The target was a quercetin dioxygenase-like cupin family protein from Actinomycetes, possibly a single domain of it: MRVTETPNAVMTTYASPTQGSQELSVWRVEMKATAQGPVHVVDSEQVWTGLSGHARISLGTEELELKAGEALVLPAGVERQVTATEDFTAVVSGYGHAKVSVPGEDTDRGTPPWIS

The starting antibody Fv, numbered sequentially along each chain, was: VH: EVQLLESGGGLVQPGGSLRLSCAASGFTSDDAYESWVRQAPGKGLEWVSSIISGSYFIYYADSVKGRFTISRDNSKNTLYLQMNSLRAEDTAVYYCARDNYEEPGDPSGLDVWGQGTTVTVSS VL: QAVLTQPASLSASPGASASLTCTLRSGISVGRYSIYWYQQKPGSPPQYLLRYYSDSYKQQGSGVPSRFSGSKDASANAGILLISGLQSEDEADYYCMIDYRSRYVFGGGTKLTVL

A model of the two together, with the target as the first chain:
Amino acid sequence: MRVTETPNAVMTTYASPTQGSQELSVWRVEMKATAQGPVHVVDSEQVWTGLSGHARISLGTEELELKAGEALVLPAGVERQVTATEDFTAVVSGYGHAKVSVPGEDTDRGTPPWIS
Amino acid sequence: EVQLLESGGGLVQPGGSLRLSCAASGFTSDDAYESWVRQAPGKGLEWVSSIISGSYFIYYADSVKGRFTISRDNSKNTLYLQMNSLRAEDTAVYYCARDNYEEPGDPSGLDVWGQGTTVTVSS
Amino acid sequence: QAVLTQPASLSASPGASASLTCTLRSGISVGRYSIYWYQQKPGSPPQYLLRYYSDSYKQQGSGVPSRFSGSKDASANAGILLISGLQSEDEADYYCMIDYRSRYVFGGGTKLTVL
Repeated sequence: MRVTETPNAVMTTYASPTQGSQELSVWRVEMKATAQGPVHVVDSEQVWTGLSGHARISLGTEELELKAGEALVLPAGVERQVTATEDFTAVVSGYGHAKVSVPGEDTDRGTPPWIS
Repeated sequence: EVQLLESGGGLVQPGGSLRLSCAASGFTSDDAYESWVRQAPGKGLEWVSSIISGSYFIYYADSVKGRFTISRDNSKNTLYLQMNSLRAEDTAVYYCARDNYEEPGDPSGLDVWGQGTTVTVSS
Repeated sequence: QAVLTQPASLSASPGASASLTCTLRSGISVGRYSIYWYQQKPGSPPQYLLRYYSDSYKQQGSGVPSRFSGSKDASANAGILLISGLQSEDEADYYCMIDYRSRYVFGGGTKLTVL
């Protein structure tokens, strides 16, 4: 398993194209209470499955909640931001060659290291 | 703390070539957004070229396309700028700079800069 | 038709505030872009100050005092760098930058004099 730390989360990659998959990546997200991830867009679908704790997810104009035992589909092309309202963990499944972009930039940021 | 150190500047005649290097030290990520930015004497900042290491996307300013080539050696943690067919207007201090972000959705722009290396193109 | 336009110079007194503008060319909306700001003192490389896209999506550079802040003026189509409580060390050149069509574009810079 590969571990990537960011300012807002710890990402543990379970499976990805550089680890032998063809299409999919699966990773765990761990966020401390009050952590707020960036606003971003992904060019492919992701499924977020809650393992523990509680997060709020802004998705376009909607505000959604994710907690243990629940799953949300985050569609391609929609702005999202994840905020941990308590210590939060989830497993995320998505496209292994996903491209990420951010508001205010014309250049996409490529595939995050925890996905590839 | 990430530090950048440019080298390879010097005096060259028009039509000549130089290769600039930018060695990074400290913690760095393979997914950095890395750029060359130049500043002619008494002038402002001019972006020259960028490379996004994880995706191999490469971008150039129109003024240098076809003459300059940006590249990276990940094993040496070193960014390069190969400058061919140099012109007097290429005279400048050349900075390397990088977005040393750890999350793709939270860019810092060019938050780490080297000290610069001087290129002078003169007969 | 520069993509970004900055006034060449600005003067302000110690303790006052300075408002530095970065105006985007007609046809390019300031609302669409993050505005990056850099400070450069003579003989030194530029230093990143901050990024402003919106109040909910912005970033202060490491070690940059909170008296430096960003905003936008949509009616003027401009990014704004506000420096409050001006100090003599704030005398410098200030550049704005955006990622436009996958190219970094810098403004021409503003020389701030603190008198």

All structures and binding outcomes here are computed predictions, with no measurements behind them.

The first variant, light-chain p.Ser102Thr in CDR-L3, was predicted to be tolerated, ranking about level with the starting design. Serine had hydrogen-bonded to target Thr107, whereas threonine only grazed target Asp106 and Thr107. A new hydrogen bond between heavy-chain Tyr56 and target Lys99 may have offset the loss. The starting design remained the current lead.

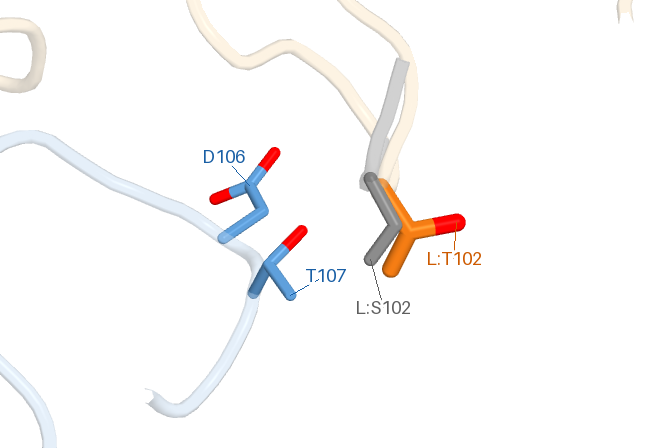
Light-chain p.Ser102Thr is shown with the old side chain in gray, the new one in orange, and target Asp106 and Thr107 in blue. In every panel, a dashed line is a polar contact in that particular model; the text goes by what most predictions agree on, which may be fewer bonds.

Light-chain p.Ser34Asn, in CDR-L1, gave a poorer predicted binder and was dropped. Ser34 had rested against target Gly104, with a hydrogen bond joining their backbones. The asparagine variant could not be placed reliably on the target, so no new contacts were available to explain the decline.

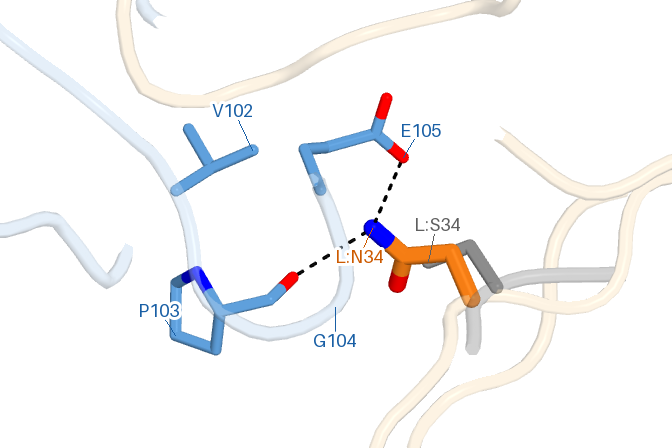
Light-chain p.Ser34Asn is shown beside target Val102, Pro103, Gly104 and Glu105.

With light-chain p.Tyr100Arg in CDR-L3, the design ranked lower, and tyrosine stayed. Tyr100 had made only glancing contact with target Asp106. An arginine near that acid might have formed a salt bridge, but the modelled complex was too uncertain to show one.

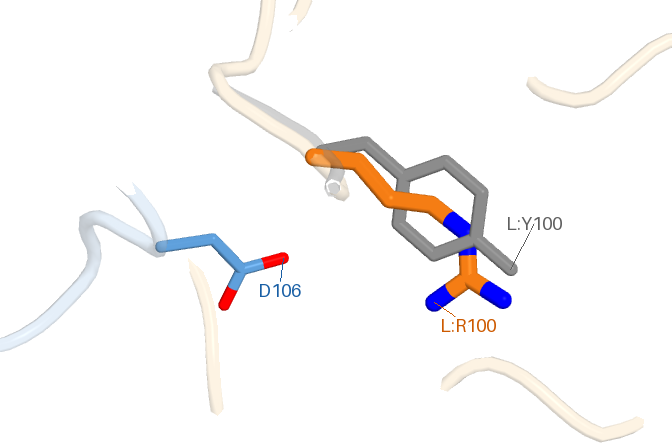
Light-chain p.Tyr100Arg is overlaid on the earlier design's pose, near target Asp106.

Heavy-chain p.Glu102Trp, in CDR-H3, was predicted to be advantageous. Glutamate had merely brushed target Thr6 and Pro7, while tryptophan lay against target Arg109, Thr111, Pro112, Pro113 and Trp114. A broad indole ring suits proline rings, other aromatics and the flat face of arginine, which plausibly explained the gain. Nearby, heavy-chain Pro104 picked up target Pro38, although heavy-chain Glu103 lost its hydrogen bond to target Asn8 and heavy-chain Pro107 left target Val102. This variant became the current lead.

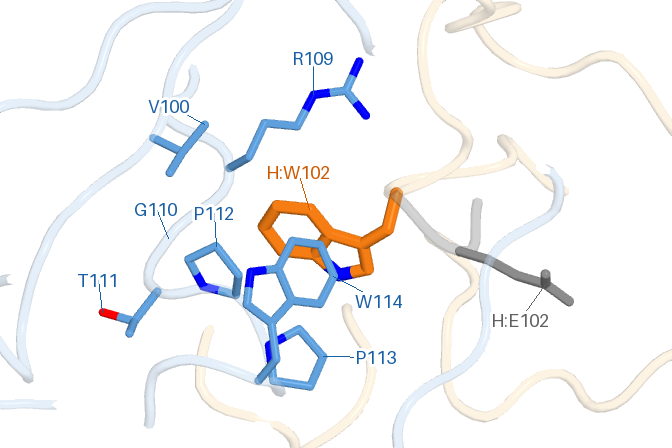
Heavy-chain p.Glu102Trp is shown with target Val100 and the stretch from Arg109 to Trp114.

On this new background, light-chain p.Ser34Asn ranked lower than the current lead and was not kept. Asparagine reproduced serine's hydrogen bonds to the backbone of target Pro103 and Gly104, along with its packing against Gly104, so the local contacts did not explain the result. Elsewhere, heavy-chain Trp102 lost target Thr111, heavy-chain Pro104 lost target Pro38, and light-chain Asp99 lost a backbone hydrogen bond to target Asp106. These losses may have outweighed the contacts gained by heavy-chain Tyr33 with target Arg109 and heavy-chain Glu103 with target Asn8.

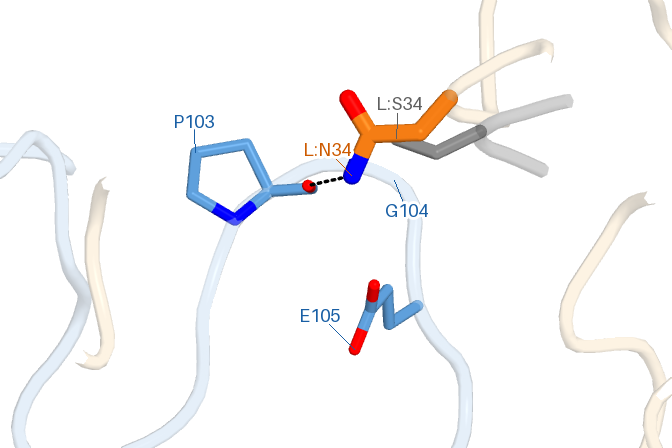
Light-chain p.Ser34Asn is shown with target Pro103, Gly104 and Glu105.

Combining light-chain p.Arg32Ser, p.Tyr53Leu, p.Asp99Gly and p.Tyr100Gln was predicted to be severely damaging. In the current lead, light-chain Arg32 formed a salt bridge with target Asp106, which light-chain Tyr100 just reached. Light-chain Tyr53 covered target Pro103 and Gly104, and light-chain Asp99 hydrogen-bonded to target Asp106 and Thr107. The variant had no dependable binding geometry and was discarded. Stripping so much from around one target loop probably hurt, but no single edit could be blamed.

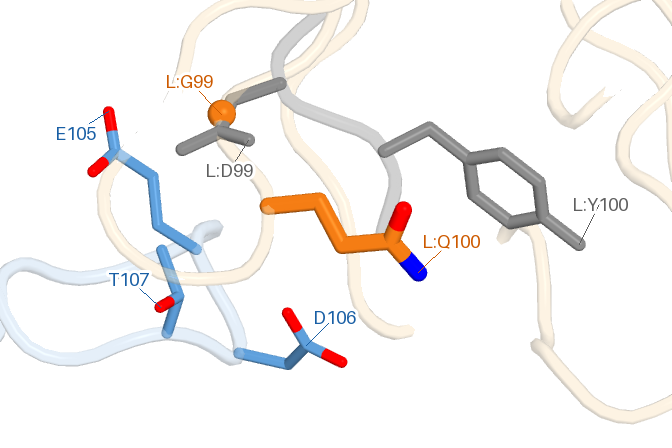
Light-chain p.Asp99Gly and p.Tyr100Gln are shown with target Glu105, Asp106 and Thr107.

Light-chain p.Arg32Lys, in CDR-L1, left the ranking essentially unchanged. The salt bridge to target Asp106 gave way to faint contact with target Gly104 and Asp106, and heavy-chain Trp102 slipped off target Thr111. That salt bridge therefore seemed dispensable, at least while a positive charge remained nearby. The current lead kept its arginine.

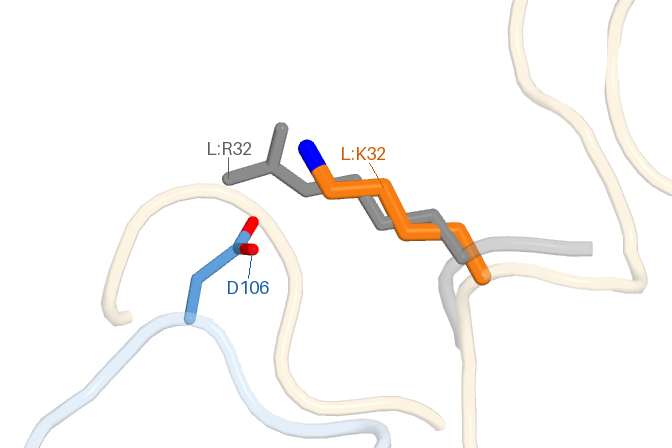
Light-chain p.Arg32Lys is shown next to target Asp106.

The next edit, light-chain p.Arg103Ser in CDR-L3, was predicted to be tolerated, without any advantage. Arginine had scarcely reached target Thr107, and serine made no consistent contact, as would fit a peripheral position. Heavy-chain Pro104 also lost its packing with target Pro38, at no evident cost. The edit was not carried forward.

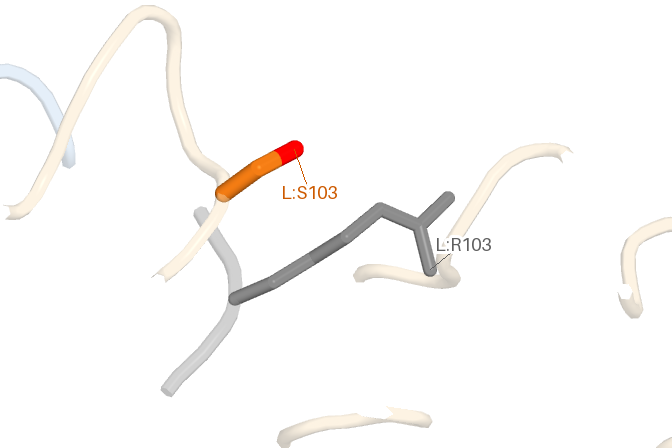
Light-chain p.Arg103Ser is shown with no target residue close enough to draw.

Heavy-chain p.Tyr101Phe together with light-chain p.Tyr53Thr, p.Tyr57Trp and p.Ser102Gly made a much poorer predicted binder. Heavy-chain Tyr101 had leaned on target Arg109 and hydrogen-bonded to the backbone of Arg109 and Gly110. Light-chain Tyr53 and Tyr57, in CDR-L2, had between them covered target Val39, Pro103 and Gly104, while light-chain Ser102 had hydrogen-bonded to target Thr107. Removing hydroxyls and reshaping the aromatic patch could both have mattered, but the edits were not separated and the new complex was poorly defined. None was retained.

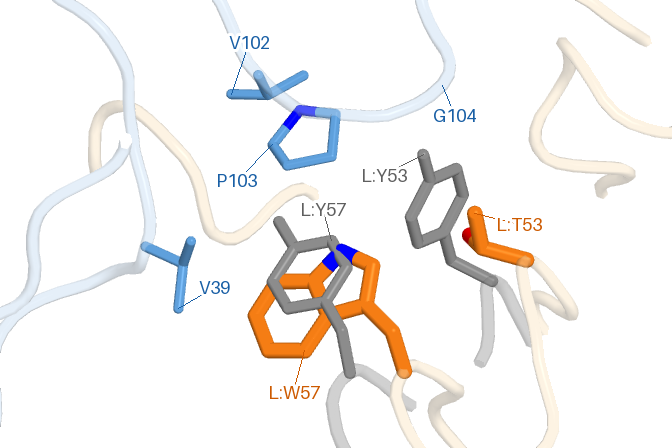
Light-chain p.Tyr57Trp and p.Tyr53Thr are shown with target Val39, Val102, Pro103 and Gly104.

A variant carrying heavy-chain p.Trp102Val, p.Pro104Lys and p.Gly105Phe plus light-chain p.Ser34Asn ranked lower and was set aside. Heavy-chain Trp102 had spanned the patch around target Pro112, heavy-chain Pro104 and, more loosely, Gly105 had met target Pro38, and light-chain Ser34 had held target Pro103 and Gly104. No trustworthy arrangement emerged for the replacements. Valine offers far less surface than tryptophan, and replacing proline and glycine could have reshaped CDR-H3, though neither explanation was tested alone.

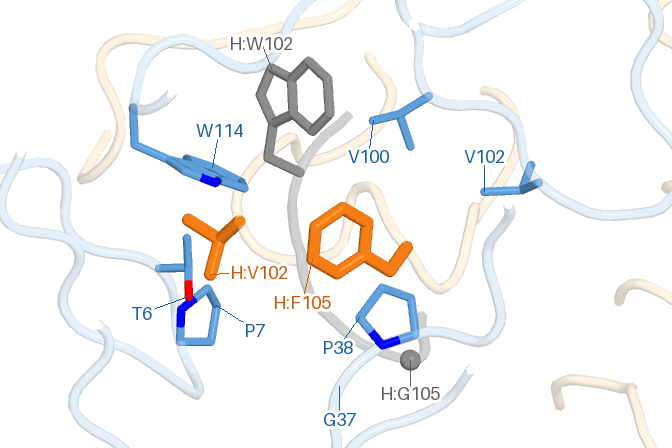
Heavy-chain p.Gly105Phe and p.Trp102Val are overlaid on the earlier design's pose, among target residues including Thr6, Pro7, Pro38 and Trp114.

Heavy-chain p.Tyr101Asn and p.Asp106Ser, joined by light-chain p.Ser34Asn and p.Asp99Glu, produced a better predicted binder, which became the current lead. Heavy-chain Asn101 packed against target Pro7, giving up the tyrosine's contacts with target Arg109 and Gly110. Heavy-chain Asp106 had lacked a steady partner, but serine there met target Pro38 and used its backbone to hydrogen-bond to target Arg109. Light-chain Asn34 preserved serine's contacts, and light-chain Glu99 still hydrogen-bonded to target Asp106 and Thr107, close to the like charge of target Glu105.

The surrounding contacts shifted too. Heavy-chain Tyr59 gained a hydrogen bond to the backbone of target Asp108, and heavy-chain Glu103 engaged target Thr6 and Asn8. Meanwhile, heavy-chain Asp99 lost its salt bridge with target Arg109, and heavy-chain Trp102 left target Thr111 and Pro112. This suggested a reseating of CDR-H3, although the gain could only be assigned to the edits as a group.

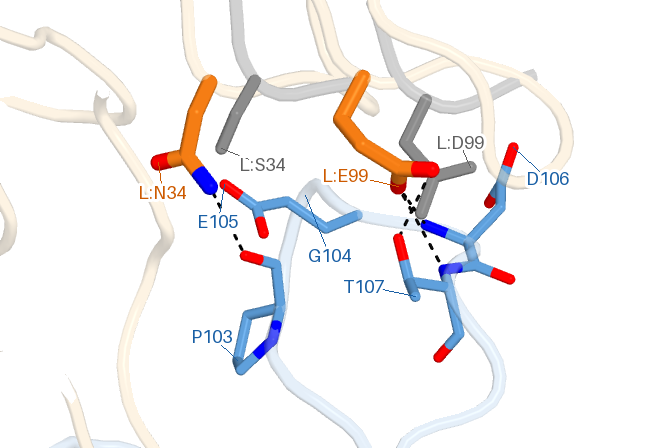
Light-chain p.Asp99Glu and p.Ser34Asn are shown along the target stretch from Pro103 to Thr107.

Heavy-chain p.Glu103Lys, in CDR-H3, ranked far lower and was rejected. Glutamate had nestled against target Thr6, Pro7 and Pro38 and hydrogen-bonded to target Asn8. With lysine, the antibody's placement became uncertain. Lysine reverses the charge and its side chain cannot accept a hydrogen bond, so it was probably a poor match for that site.

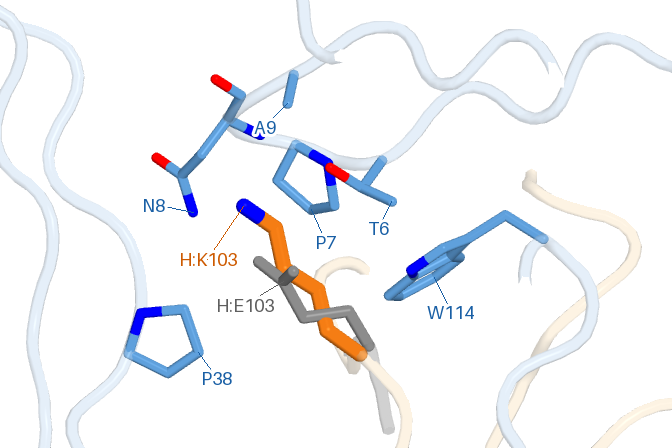
Heavy-chain p.Glu103Lys is overlaid on the earlier design's pose, with target Thr6 to Ala9, Pro38 and Trp114.

Light-chain p.Arg101Tyr, in CDR-L3, was predicted to be damaging, so arginine stayed. Both residues hydrogen-bonded to target Asp106 through their own backbone, but in the variant light-chain Glu99 also lay close to that aspartate. Losing a positive charge amid these acids may have increased their repulsion.

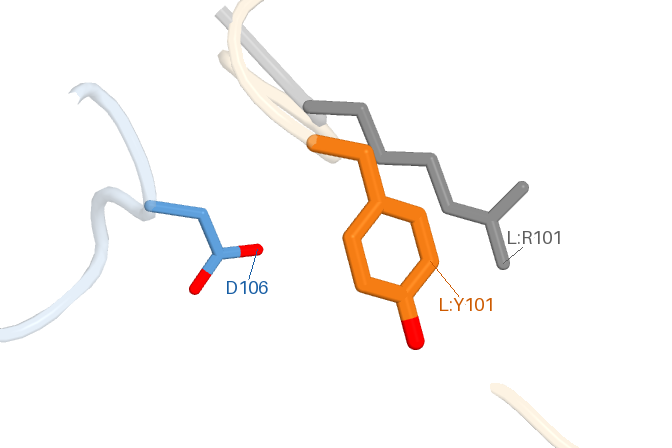
Light-chain p.Arg101Tyr is shown beside target Asp106.

Light-chain p.Glu99Asp, restoring the original CDR-L3 residue, gave a much better predicted binder and was kept. Aspartate maintained the hydrogen bonds to target Asp106 and Thr107 and added packing against Asp106. Heavy-chain Ile52 gained contact with target Arg109, and light-chain Ser102 bonded to the backbone of target Asp106, while heavy-chain Ser108 lost a hydrogen bond to target Glu105. Both acids sat near target Glu105, so a snugger fit of the shorter side chain seemed a likelier explanation than relief of charge repulsion.

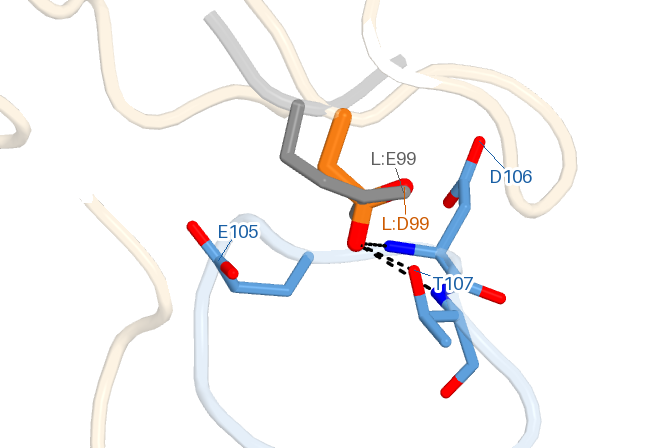
Light-chain p.Glu99Asp is shown with target Glu105, Asp106 and Thr107.

That variant was the best overall and ranked far higher than the start. It carried heavy-chain p.Tyr101Asn, p.Glu102Trp and p.Asp106Ser with light-chain p.Ser34Asn, and its interface was modelled with confidence.

Its sequence was: VH: EVQLLESGGGLVQPGGSLRLSCAASGFTSDDAYESWVRQAPGKGLEWVSSIISGSYFIYYADSVKGRFTISRDNSKNTLYLQMNSLRAEDTAVYYCARDNNWEPGSPSGLDVWGQGTTVTVSS VL: QAVLTQPASLSASPGASASLTCTLRSGISVGRYNIYWYQQKPGSPPQYLLRYYSDSYKQQGSGVPSRFSGSKDASANAGILLISGLQSEDEADYYCMIDYRSRYVFGGGTKLTVL

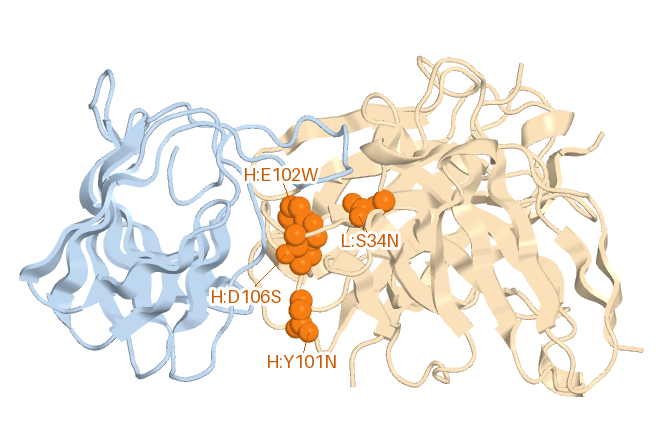
The whole final complex is shown with the target in pale blue, the binder in pale orange, and side chains that differ from the start as orange spheres.

Overall, the predictions favored gripping the target loop from Val102 to Gly110 with both chains. Light-chain Tyr53 and Tyr57 provided aromatic surface for target Gly104 and Pro103, and light-chain Tyr36 and Tyr33 hydrogen-bonded to target Glu105 and Asp106. Short aspartate was preferred to glutamate at light-chain position 99, and arginine to tyrosine at 101. Heavy-chain Tyr33, Ile52, Phe57 and Tyr59 supplied aromatic and hydrophobic packing along target Thr107 to Gly110, though they were never varied.

In the heavy-chain CDR-H3, the predictions favored glutamate at 103, facing target Thr6 to Asn8, while Pro104 rested on target Pro112 and Trp114. Tryptophan at heavy-chain position 102 helped when introduced, although it was not among the final interface contacts. Small polar residues at heavy-chain positions 101 and 106 were favored as a set with light-chain Asn34. The changes to avoid, by these predictions, were lysine at heavy-chain position 103, light-chain p.Ser34Asn on its own, and replacing several of the loop's aromatic and hydrogen-bonding partners at once.